# Mutations in a minibinder against a Phascolarctobacterium chaperone-family protein

The target is a proteasome assembly chaperone 4 family protein from Phascolarctobacterium. Its binding site consists mainly of the N-terminal strand and the C-terminal helix.

Target sequence: MKSFVLASGELPYMISAYIILCGDDMIIVISGGEKEHVGAVALGSPRPSLENSKNISSNASLLCLLGHKDDILAREAALRLSRKYNKNVVVTVGIHIDRATGDDLKEVEKNFHVILNMIEDMMVAI

Starting minibinder, 94 residues: NELEEILRRAINVVLAVMQENIPKKIARKLLKAADKLLGDPEFQEKLVQIATIIRELRAMDDDDEDKEELREEAHELMDEVAAMILEEFEKIEQ

Here is the predicted structure of the unmutated complex.
Amino acid sequence: MKSFVLASGELPYMISAYIILCGDDMIIVISGGEKEHVGAVALGSPRPSLENSKNISSNASLLCLLGHKDDILAREAALRLSRKYNKNVVVTVGIHIDRATGDDLKEVEKNFHVILNMIEDMMVAI
Amino acid sequence: NELEEILRRAINVVLAVMQENIPKKIARKLLKAADKLLGDPEFQEKLVQIATIIRELRAMDDDDEDKEELREEAHELMDEVAAMILEEFEKIEQ
């Protein structure tokens, strides 16, 4: 299995991704903040769109462990990537910043979306 | 700020293509080396060219006949950037 490491932003707001290509499927660990952990797990599974069967849509299954923000981000990533690649995608998200302010969370969210863009950049270049 | 994001996205793609299965600790050190080069006009110019090609590749259908050829063009530029990053990395590790 091929694996890759990506990183977005600067400490303490840095978001890292570890990507494993498992056949046609993807397994992605997204982490950020002070220590590595798992706050949520999402499985994105592609399906034909209900509005237009020629388009790809996706469903997500979630296991929410610690915080609702991690589950929201995990679901977003799994849905986006599974729809884009028509693949099963597993995403784990664990992001923790002690006493995070609203501005801290905005910076983390920005870096999270940049990491998704970087994954897509990587996929087209490899 | 927009330019910085473009450059940093291109650097991450270069590192991903450069070495599969790279340890996370080594990837971080290579990113630090790349950060030292961000002020270099030649480095910036090559990264912008890479980012442009990546944008084109993302717009192409997966079965487009020209896609693999364009990817190879990007890889030539990425090899040049990777060599610059590795040279800087070796200086830091001395």

The target strand presents F4, V5, L6 and A7, while the target helix mixes nonpolar M118, M122, V124 and A125 with acidic E120 and D121. Binder helix 1 spans both elements, helix 2 lies on the strand side, and helices 3 and 4 meet the target helix.

Every statement here about structure or binding comes from computational prediction, not measurement. Each variant is compared with the template, the best design up to that point.

## 1. R9L

If the binder takes on R9L, its engagement with the target will likely be impaired. In helix 1, R9 rests against target N117 and M118 and forms a salt bridge with D121. Leucine retains only M118. Although binder K24 gains a hydrogen bond to target S3, the result suggests that position 9 benefits from arginine's reach and charge.

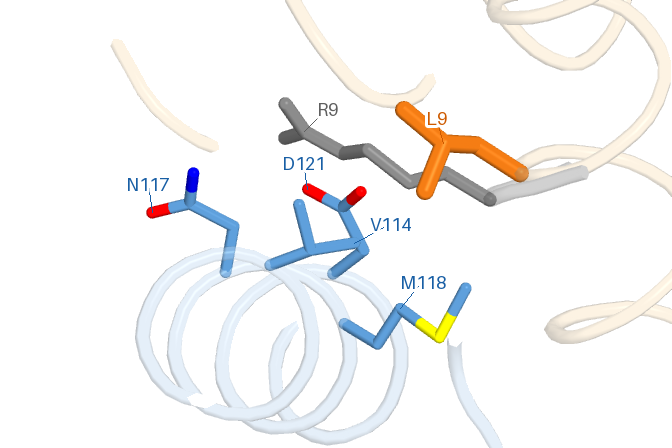
R9L, with the old side chain in gray, the new one in orange, and target V114, N117, M118 and D121 in blue. Here and below, any dashes link polar atoms that lie close in one sampled model; some don't hold up in repeat predictions, and the text doesn't count them.

## 2. A16G

The predicted effect of A16G is to weaken binding. The methyl group of A16, in helix 1, sits against target M122, whereas glycine only grazes target F4. Removing the methyl probably leaves a gap in the nonpolar interface, and glycine's flexibility may also destabilize the helix.

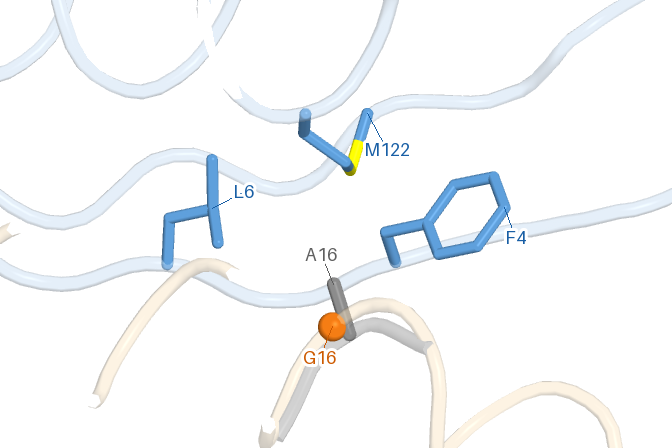
A16G beside target F4, L6 and M122.

## 3. R58M

R58M ties with the template in predicted binding, so it is not retained. R58, in helix 3, forms salt bridges with target E120 and D121 but also lies near positively charged target R80 and K84. Methionine still touches E120, D121 and V124, without any charge. The loss of attraction and the relief of repulsion may roughly cancel.

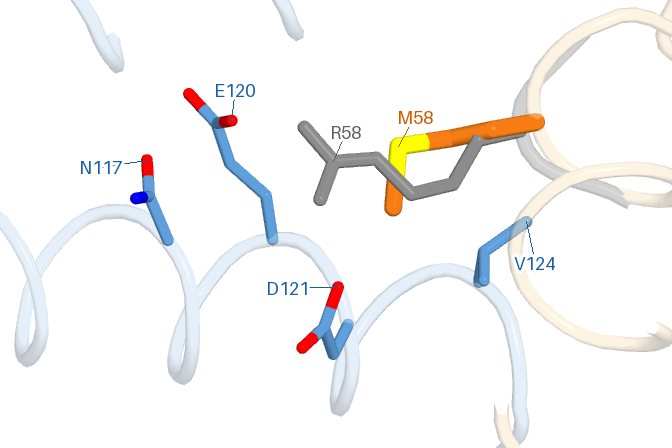
R58M with target N117, E120, D121 and V124.

## 4. K67I

With K67I, engagement with the target will likely be preserved, and the template stays the same. K67, in helix 4, only brushes target V124, and isoleucine makes no consistent contact. Binder R71 loses its interactions with target A125 and I126 at no evident cost. Position 67 appears peripheral.

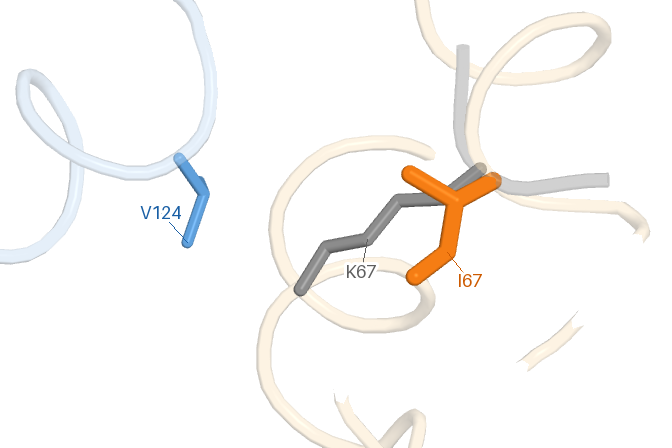
K67I near target V124.

## 5. V13P

V13P is predicted to weaken binding. Both residues touch target D121 from helix 1, but with proline, binder R9 loses contact with target M118 and binder N12 loses its hydrogen bond to the target A7 backbone. Proline lacks the amide hydrogen used in helical hydrogen bonding, so it plausibly distorts the helix that positions these neighbors.

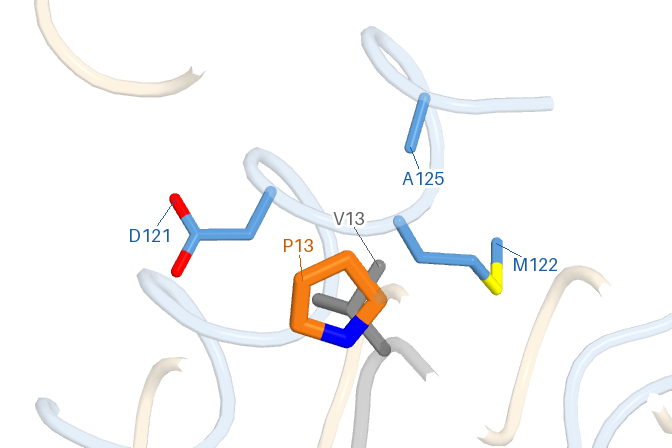
V13P facing target D121, M122 and A125.

## 6. I54H

Between I54H and the template, a large predicted advantage goes to the template. I54, in helix 3, lies against target D121; histidine meets V124 and A125 instead. Binder R71 loses contacts with target A125 and I126, while helix 1 gains nonpolar ones. The contacts alone do not explain so large a penalty, but a polar ring may fit poorly in a space suited to an aliphatic side chain.

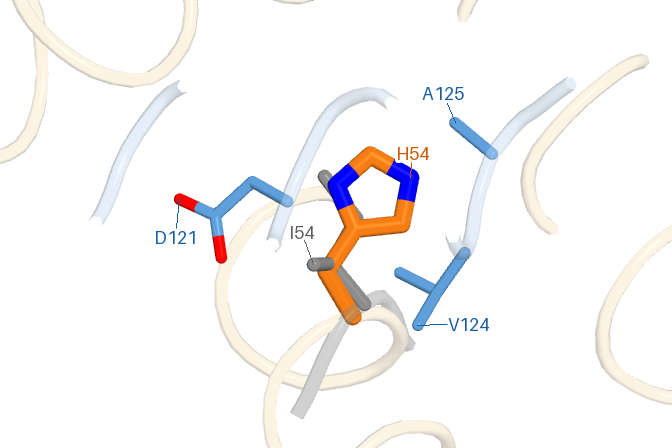
I54H with target D121, V124 and A125.

## 7. K24R

A binder carrying K24R will likely engage the target about as well as the template, which keeps lysine. This helix 2 position exchanges a salt bridge with target E36 for packing against target V5 and Y18. Binder E4 also comes near target E10, a like charge. The gains and losses appear to balance.

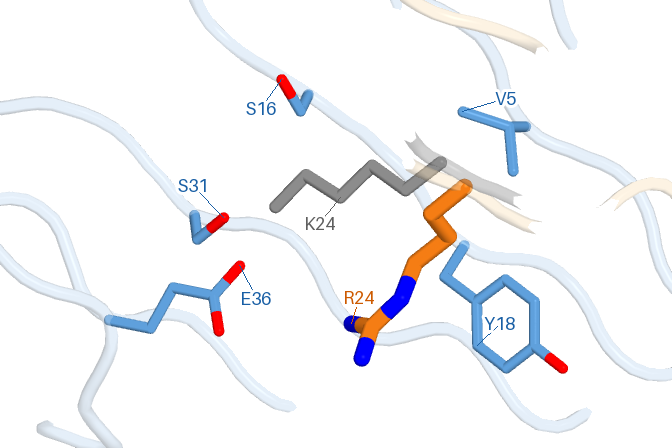
K24R among target V5, S16, Y18, S31 and E36.

## 8. V13N

The expected effect of V13N is weaker binding. Asparagine keeps the contact with target D121 and adds a hydrogen bond to the target M122 backbone. That bond may not repay the cost of stripping water from the amide. Together with V13P, this suggests that position 13 prefers a nonpolar residue compatible with a regular helix.

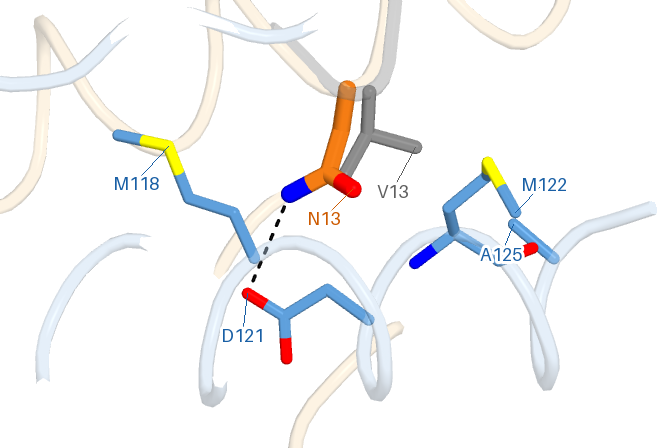
V13N with target M118, D121, M122 and A125.

## 9. I26Y

Against the template, I26Y has the advantage in predicted binding and is carried forward. Neither residue at this helix 2 position contacts the target consistently. Nearby binder K24, however, gains a hydrogen bond to target S3 and packing against F4 and V5, while binder R71 loses contact with target A125. The benefit seems indirect, perhaps because tyrosine changes how helix 2 settles against the target strand.

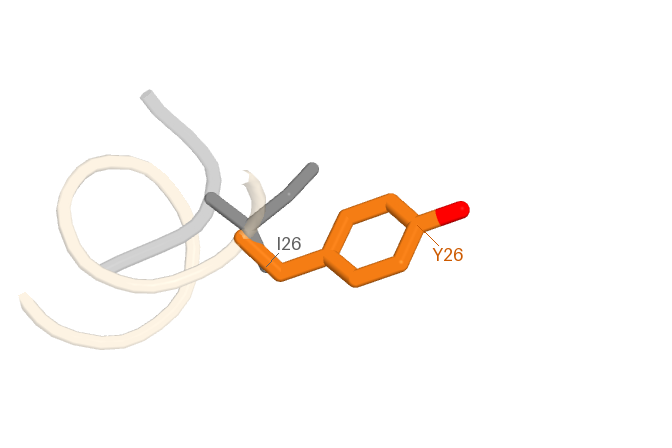
I26Y, with no target residue close enough to be drawn.

## 10. Q19I

If the I26Y template takes on Q19I, its engagement will likely be preserved; the mutation is not adopted. Q19, in helix 1, touches target F4 and V5 and hydrogen-bonds to the V5 backbone. Isoleucine gives up these interactions, and binder K24 loses its hydrogen bonding to target S3. New contacts from binder V17 to target M122 and I126, and from binder N21 to target S3, may compensate.

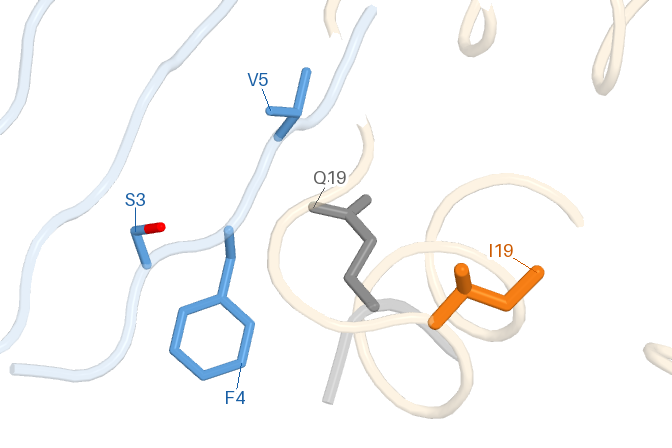
Q19I beside target S3, F4 and V5.

## 11. L57Y

L57Y lowers the modelled strength of binding. Both leucine and tyrosine contact target V124 from helix 3. Elsewhere, binder V17 and M78 gain contact with target A125, and binder K24 loses target F4. These shifts offer no clear explanation, although the larger, more polar ring may fit less well than leucine.

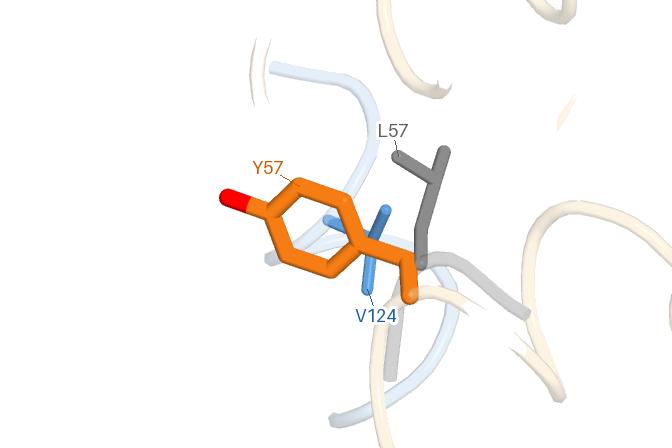
L57Y next to target V124.

## 12. L57P

For L57P versus the template, predicted binding favors the template by a wide margin. Proline still touches target V124, and binder R9 loses contact with target M118. Disruption of helix 3 is a plausible cause of the large penalty. As with tyrosine, merely reaching V124 appears insufficient without leucine's shape and helical preference.

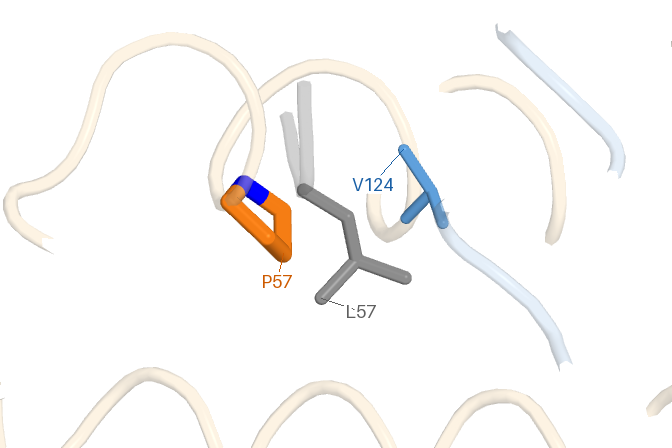
L57P next to target V124.

## 13. R28I

With R28I, engagement with the target will likely be enhanced, and I26Y/R28I becomes the template. R28, in helix 2, only skims target M14 and S16, whereas isoleucine packs against M14. Binder A27, L31 and R71 gain contacts with target V5, A7 and A125, respectively, while binder E20 and K24 lose target F4. A compact hydrophobic residue probably suits the methionine and lets more of helix 2 lie along the strand.

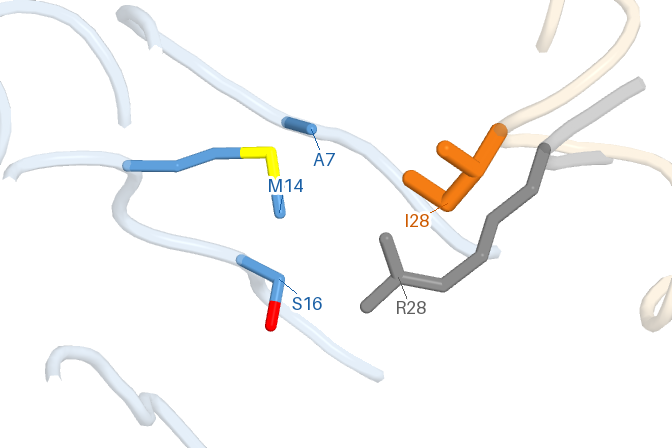
R28I with target A7, M14 and S16.

## 14. N12L

The computed effect of N12L is to weaken binding greatly. From helix 1, N12 touches target L6 and M118 and hydrogen-bonds to the A7 backbone, linking the strand and helix of the site. Leucine keeps only M118, and the salt bridge between binder R8 and target E10 also disappears. Because the two side chains are similar in size, the amide's bond to the strand is probably the important loss.

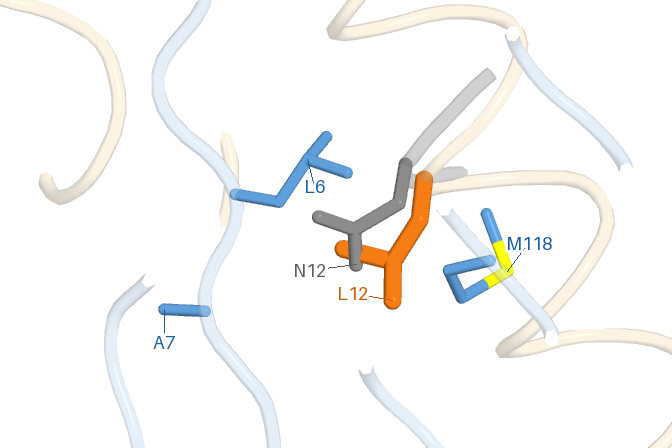
N12L with target L6, A7 and M118.

## 15. D62K

D62K and the template are level in predicted binding, so aspartate remains. Position 62 lies in a binder loop, where neither residue makes lasting contact with the target. The charge reversal is presumably too far from the interface to matter.

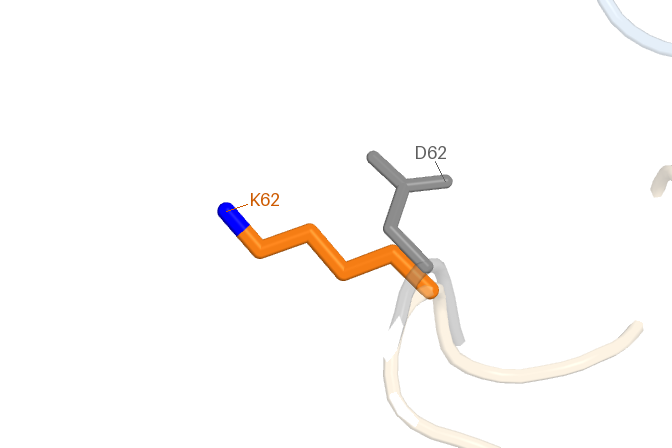
D62K, with no target residue near enough to appear.

## 16. L31Y

If the binder acquires L31Y, its engagement will likely be impaired. L31, in helix 2, rests against target A7. Tyrosine keeps that contact, reaches target M14 and hydrogen-bonds to the target G9 backbone. These additions do not account for the decline; the ring may crowd the interface, or its hydroxyl may be costly to bury.

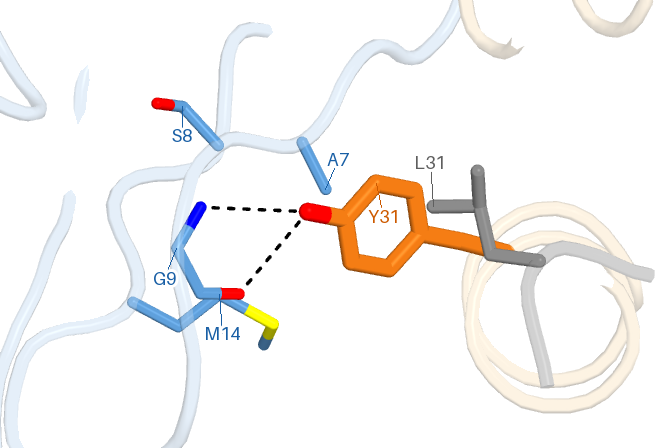
L31Y with target A7, S8, G9 and M14.

## Final design and target preferences

The best design is I26Y/R28I. Its predicted binding is far better than that of the starting design, and its interface is modelled with confidence.

Final sequence: NELEEILRRAINVVLAVMQENIPKKYAIKLLKAADKLLGDPEFQEKLVQIATIIRELRAMDDDDEDKEELREEAHELMDEVAAMILEEFEKIEQ

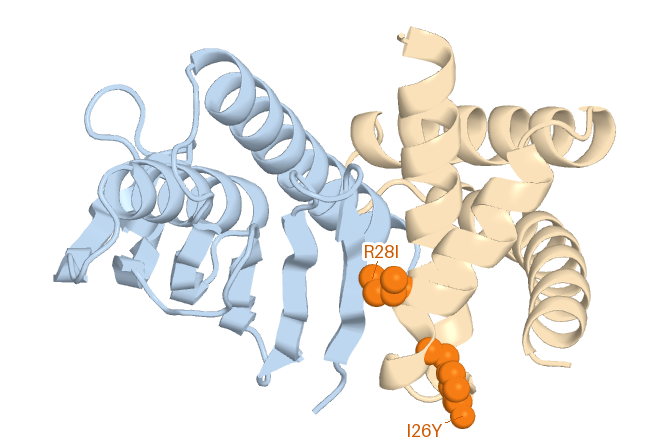
The final complex, with the target in pale blue, the binder in pale orange, and the I26Y/R28I side chains as orange spheres.

The predictions favor a binder whose helix 1 joins both parts of the site. They support asparagine at position 12 for the target A7 backbone, arginine at 9 for target D121, valine at 13, and alanine at 16 against target M122. In helix 3, they favor aliphatic I54 and L57 against the surface around target D121 and V124. Binder R71 and H75 hydrogen-bond to the backbone at the end of the target helix, but neither is tested by mutation.

Along the strand, the preferred helix 2 has isoleucine at 28 for target M14, leucine at 31 for target A7, and tyrosine at 26, apparently as indirect support. Binder positions 19, 24, 58, 62 and 67 each tolerate the substitution tried.

The predictions disfavor proline or glycine at the tested helical positions, leucine in place of binder R9 or N12, and polar or bulky aromatic replacements at 13, 54, 57 and 31. At those nonpolar positions, fit appears to matter more than an extra contact or hydrogen bond.